Q: The target is the XisI protein from Roseofilum: MDRLENYRHIIRTVLAEHLEWSKSRDIDETIAICDEETDNYLLMSVGWNGDRRIHGILAHLRIIDGLVHLEQNNVEYFAEDLVEQGIPEEVLVPAFCSPPTREAIAIPNDLRGV

The starting binder is a nanobody: QVQLVESGGGLVQPGGSLRLSCAASGFTFALYKMTWVRQAPGKGPEWIAVIYAEGGSDRTDSTKGRFTISRDNAKNTLYLQMTSLKPEDTALYYCAKDVGRDGEIKYRGPGTQVTVSS

Where does it sit?

A: It covers a site of helices, strands and loops, including the target's acidic Glu76, Glu80 and Glu89 and nonpolar Leu92, Pro94 and Phe96. Numbering is sequential along each chain, with no antibody scheme. All structures and outcomes here are computed, not measured.

Q: With that as the template, is S57T/G100R an upgrade for binding?

A: Yes, a predicted upgrade, and it becomes the template. In CDR3, Gly100 only grazes target Tyr77, whereas Arg100 lies against it and forms salt bridges with target Asp81 and Glu84. Binder position 57 makes no lasting contact either way, so arginine is the likelier contributor, though neither edit is isolated.

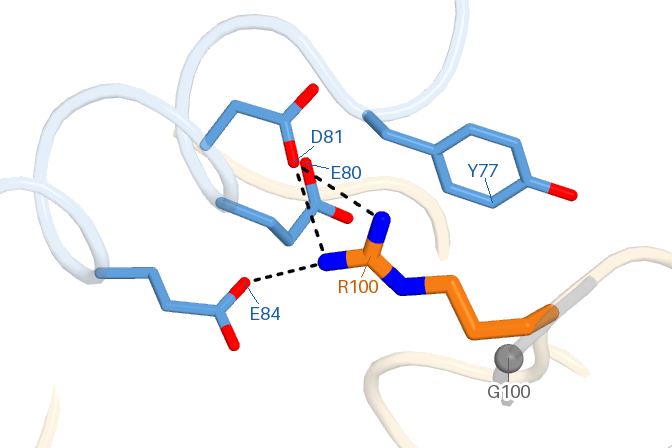
G100R near target Tyr77, Glu80, Asp81 and Glu84, with the old side chain gray, the new one orange and target residues blue. Here and below, any dashes link polar atoms that lie close in one sampled model; the text goes by what most predictions agree on, which may be fewer bonds.

Q: Does R100G/K106S leave binding unchanged?

A: No, predicted binding goes down. Both replaced residues lose salt bridges to target Glu84, and Gly100 offers just a backbone hydrogen bond to target Tyr77. This acidic patch seems to favor positive partners.

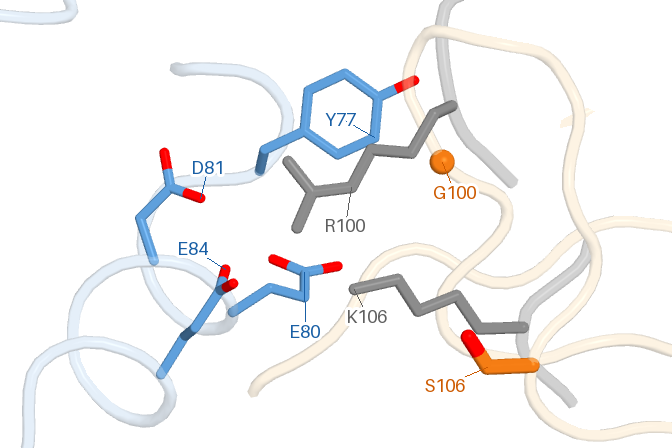
R100G/K106S near target Tyr77, Asp81 and Glu84.

Q: Does L31Y/R100V make this a weaker binder?

A: Yes, far weaker in the prediction, with no reliable placement on the target. It removes both Leu31, which nestles against target Leu92 and Pro94, and the salt-bridging Arg100; either loss could matter.

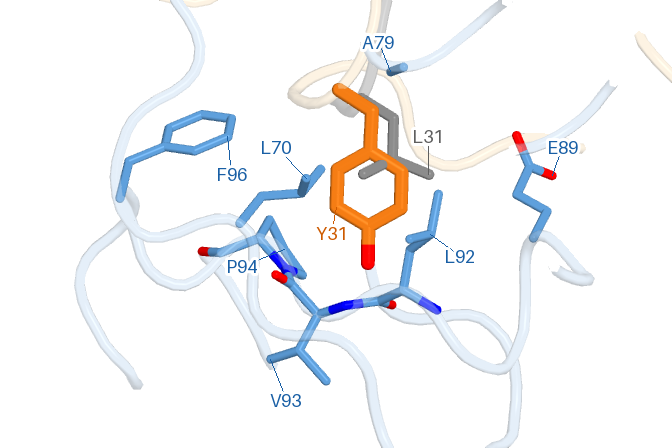
L31Y near target Glu89, Leu92 and Pro94.

Q: Would you keep F27N or drop it?

A: Drop it; modelled binding suffers. Phe27 only brushes target Glu89, while Asn27 contacts target Ile105. However, binder Thr28 loses both hydrogen bonds to target Glu89, suggesting that the ring helps position CDR1.

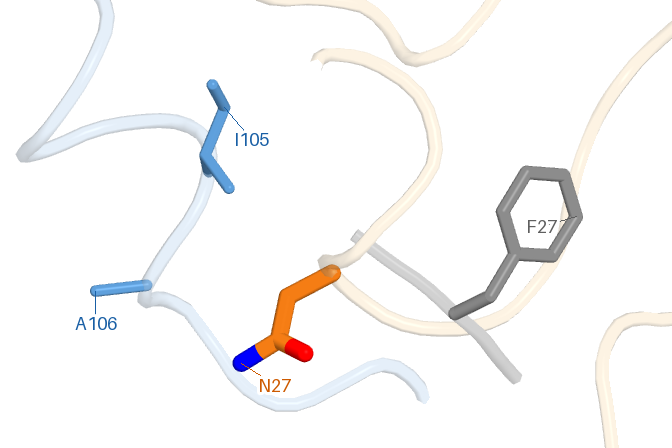
F27N near target Ile105 and Ala106, with the old binder overlaid on the new pose.

Q: Is K33N/R101V worth synthesizing for tighter binding?

A: No, it is expected to bind far worse, and its pose is uncertain. In the template, Lys33 and Arg101 both touch target Tyr77, and Arg101 also reaches target Trp21 and Glu76. Shorter, neutral residues probably cannot cover that ground.

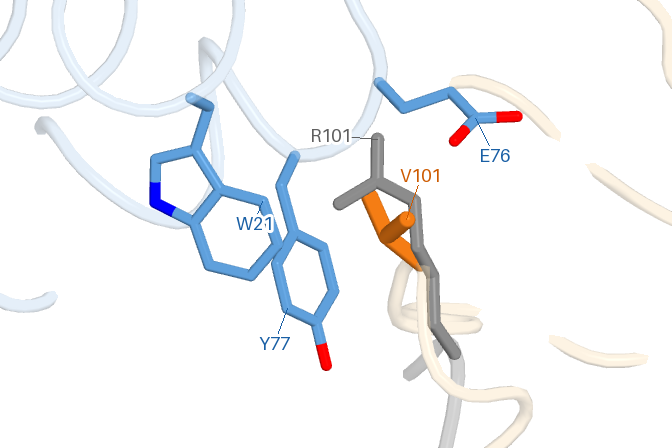
R101V near target Trp21, Glu76 and Tyr77.

Q: Is L31I an upgrade over the template?

A: No, a predicted downgrade. Ile31 still meets target Leu92 and Pro94, trading target Glu89 for Leu70, Ala79 and a backbone hydrogen bond to Asn73. These contacts don't explain the decline.

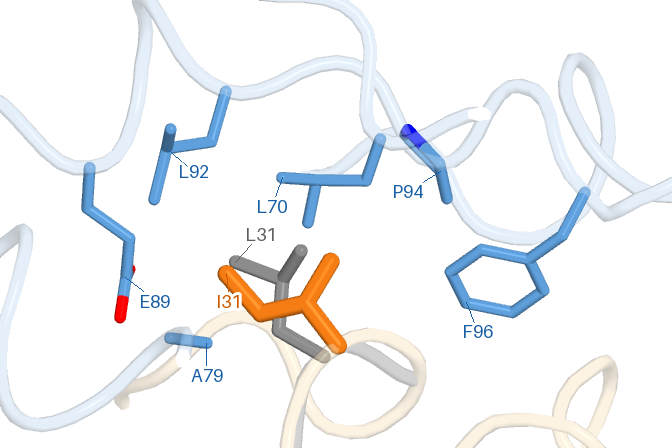
L31I near target Leu70, Ala79, Leu92 and Pro94.

Q: Does F27Y/K33E leave binding unchanged?

A: No, computed binding goes up, and both edits carry forward. Tyr27, like phenylalanine, skims target Glu89. Where Lys33 rests on target Tyr77, Glu33 hydrogen-bonds to that residue's backbone and, through its own backbone, to target Glu80. Those bonds may outweigh the neighboring negative charges, but each edit's share is unknown.

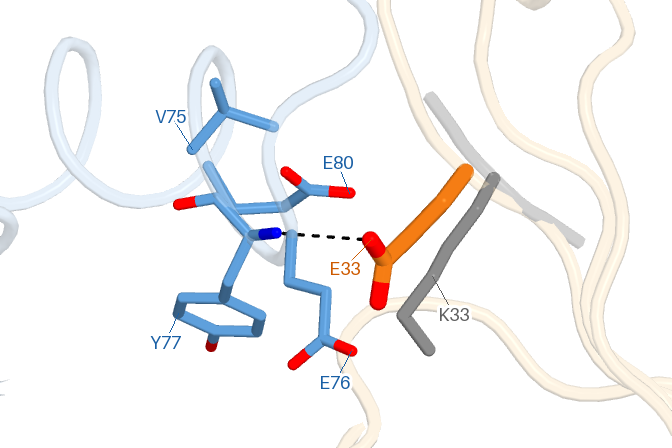
K33E near target Tyr77 and Glu80.

Q: Does D58H/R101Q weaken the binder?

A: Yes, predicted binding is far weaker, and no dependable pose emerges. Replacing Asp58 might ease repulsion from target Glu76, but the candidate also gives up Arg101, which leans on target Trp21. The cause stays unresolved.

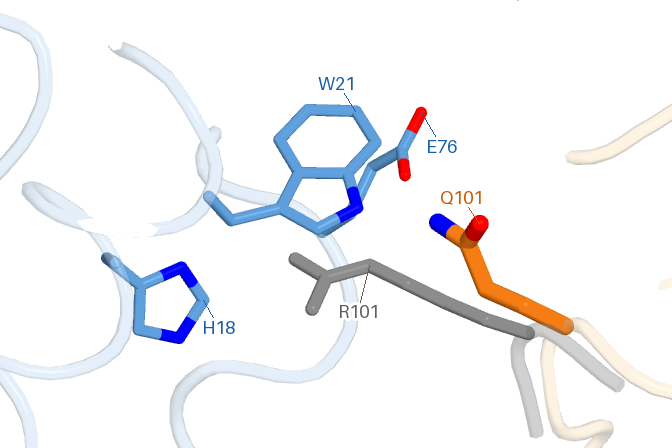
R101Q overlaid on the template's pose, near target His18, Trp21 and Glu76.

Q: Would you keep E33N/E54Q?

A: Drop it; predicted binding suffers. Asn33 bonds to the target backbone at Val75 instead of Tyr77, and binder Tyr52 loses hold of target Glu76. Gln54 adds a hydrogen bond to target Gln72, apparently without compensating.

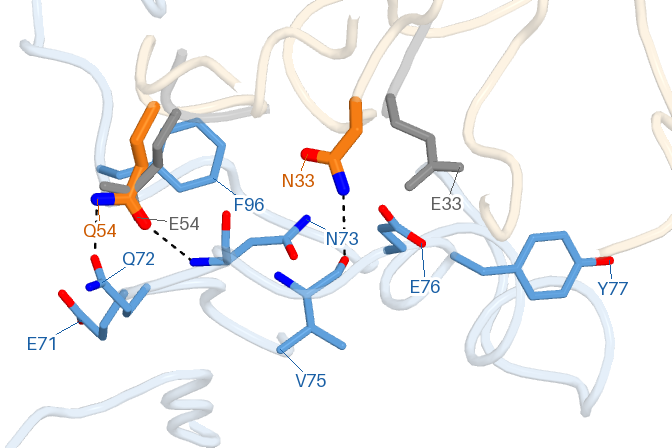
E33N/E54Q near target Gln72, Val75, Glu76 and Tyr77.

Q: Is E33Q/R100G worth making?

A: No, it is predicted to bind worse. Gln33 preserves glutamate's hydrogen bonds, but Gly100 loses the salt bridge to target Glu84 and most contact with target Tyr77. That suggests, without proving, that the arginine is missed.

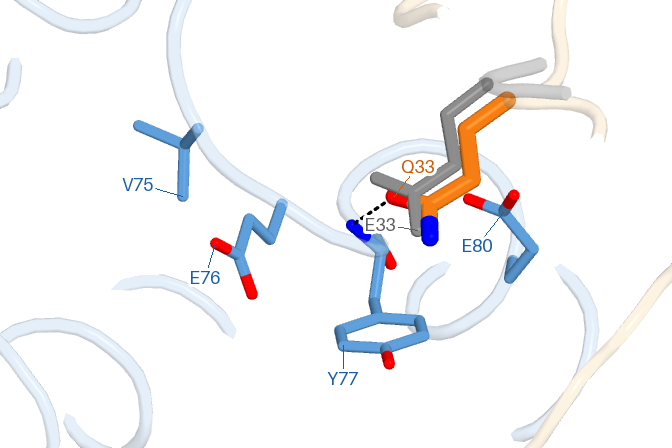
E33Q near target Tyr77 and Glu80.

Q: Is D98Y/R100W an upgrade?

A: No, a large predicted downgrade, with no trustworthy pose. The template's Asp98 and Arg100 both sit against target Tyr77. Two bulky rings may crowd that spot, and neither can replace the salt bridge to target Glu84.

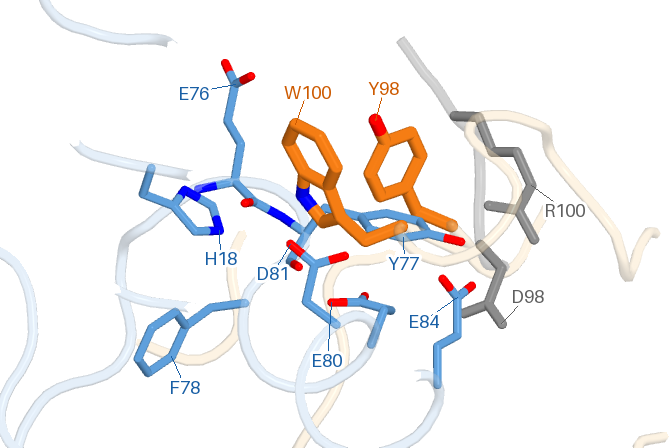
D98Y/R100W overlaid on the template's pose, near target Tyr77, Glu80 and Glu84.

Q: Does E54G leave binding unchanged?

A: No, modelled binding rises, making this the template. Glu54's packing against target Gln72, Asn73 and Phe96 disappears, but Gly54 bonds backbone to backbone with target Asn73, and binder Gly55 and Gly56 gain backbone hydrogen bonds to target Asn74. Glycine's flexibility plausibly lets CDR2 settle closer.

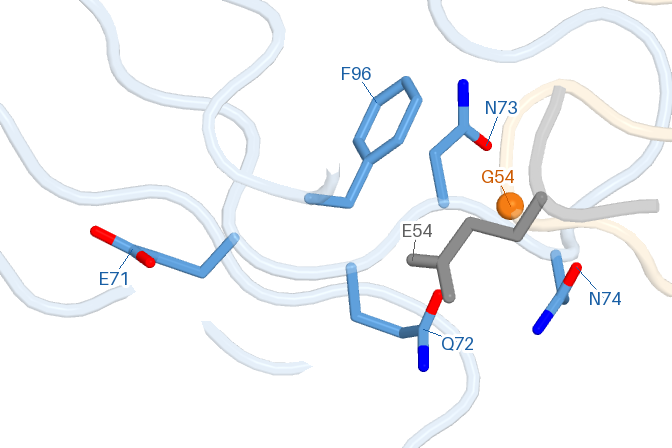
E54G near target Gln72, Asn73, Asn74 and Phe96.

Q: Does G54E/R100G make a weaker binder?

A: Yes, weaker as modelled. Glu54 recovers its packing, but binder Gly55 loses its bond to target Asn74, and Gly100 cannot pair with target Glu84. Both edits may contribute.

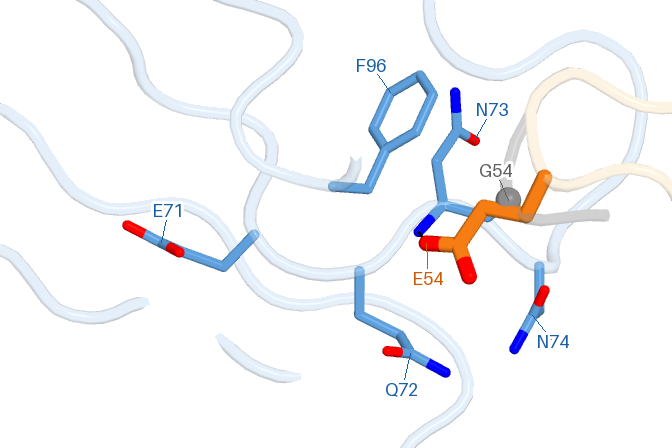
G54E near target Gln72, Asn73, Asn74 and Phe96.

Q: Would you keep or drop L31N?

A: Drop it; predicted binding suffers badly. Asn31 hydrogen-bonds to the backbone of target Leu92 but loses leucine's packing there and on target Glu89. Burying an amide in this largely nonpolar patch probably costs more than the bond repays.

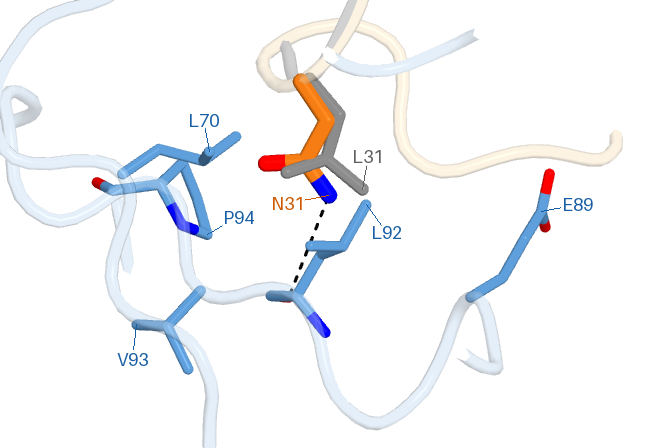
L31N near target Leu70, Leu92 and Pro94.

Q: Is G26E/E33R worth synthesizing?

A: No, expected binding is far worse. Binder position 26 has no stable contact before or after. Arg33 lies against target Glu76 and Tyr77 but lacks Glu33's hydrogen bonds, so matching the target's charge may matter less here than geometry.

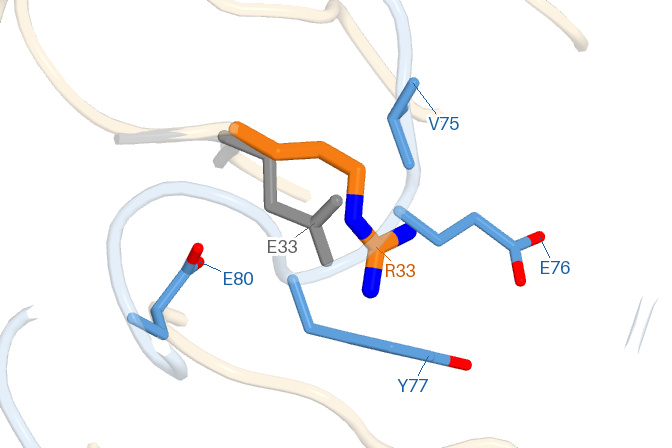
E33R near target Glu76, Tyr77 and Glu80.

Q: Is L31F/G56Q an upgrade?

A: No, a computed downgrade. Phe31 adds target Leu70 and Val93 to leucine's contacts, and Gln56 adds packing on target Asn74. Yet binder Thr28 loses its packing and backbone bond with target Glu89, perhaps because the larger ring displaces CDR1.

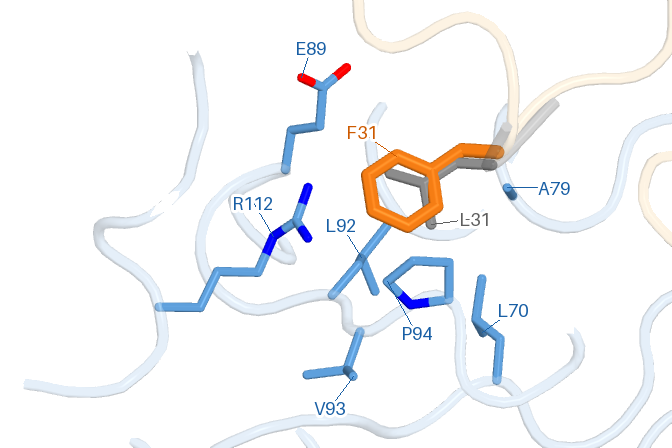
L31F near target Leu70, Glu89, Val93 and Pro94.

Q: Does G56V leave binding unchanged?

A: No, predicted binding goes up, and the edit joins the template. Val56 retains glycine's backbone bond to target Asn74 and adds a side chain against it, which may steady the loop. Binder Gly54 and Leu31 also gain backbone bonds, to target Asn74 and Asn73 respectively.

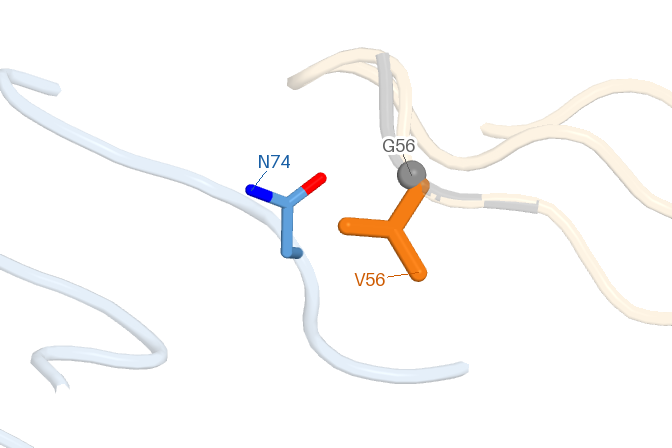
G56V beside target Asn74.

Q: Does Y52W weaken binding?

A: Yes, it is predicted to. Both rings lie against target Asn74, Val75 and Glu76, so the contacts offer no explanation.

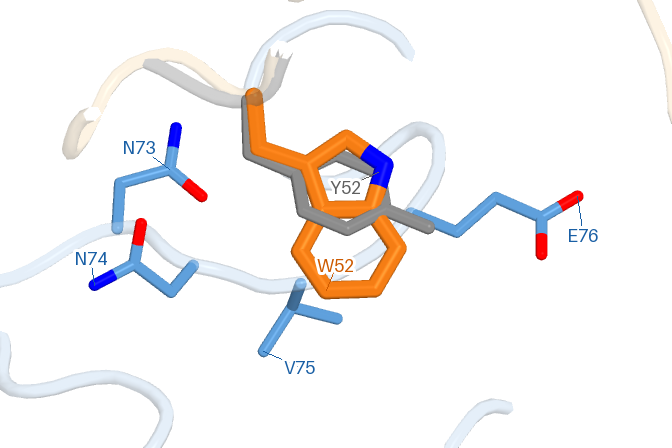
Y52W near target Asn74, Val75 and Glu76.

Q: Would you keep A30M/R101Y?

A: Drop it; modelled binding falls sharply. Met30 presses on target Pro94, Cys97 and Ile105, which alanine hardly reaches. Tyr101 still touches target Trp21 but forfeits arginine's salt bridge to target Glu76. Added bulk, lost charge or both could be responsible.

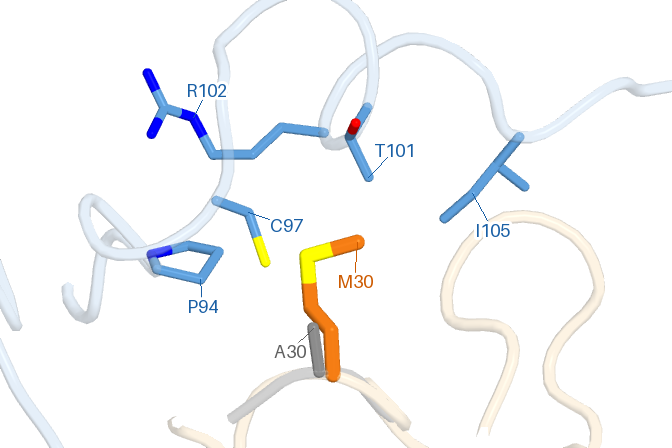
A30M near target Pro94, Cys97 and Ile105.

Q: Which candidate is best overall?

A: The one carrying F27Y/K33E/E54G/G56V/S57T/G100R, predicted to bind far better than the start, with a confidently modelled interface: QVQLVESGGGLVQPGGSLRLSCAASGYTFALYEMTWVRQAPGKGPEWIAVIYAGGVTDRTDSTKGRFTISRDNAKNTLYLQMTSLKPEDTALYYCAKDVRRDGEIKYRGPGTQVTVSS

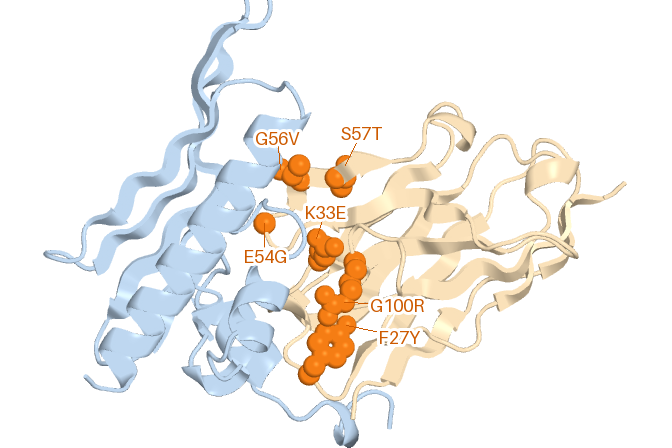
The final complex, with the target pale blue, the binder pale orange and side chains that differ from the start as orange spheres.

Q: What does this target want from a binder?

A: In CDR1, the predictions favor Leu31 against target Leu92 and Pro94, with Thr28 and Tyr32 hydrogen-bonding to target Glu89. They also favor an aromatic residue at binder position 27, and Glu33 bonding to the backbone of target Tyr77.

In CDR2, they favor a backbone running along target Asn73 and Asn74, with flexible Gly54, compact Val56 and Tyr52 alongside. In CDR3, they favor long, positive side chains: Arg100 against target Tyr77 and Glu84, and Arg101 against target Trp21 and Glu76. Every candidate replacing either arginine fares worse, though each includes a second edit.

Single edits argue against isoleucine or asparagine at binder position 31, asparagine at 27 and tryptophan at 52. Aromatics at 31 and arginine at 33 look unfavorable too, but appear only in paired edits. Extra contacts alone do not ensure better predicted binding.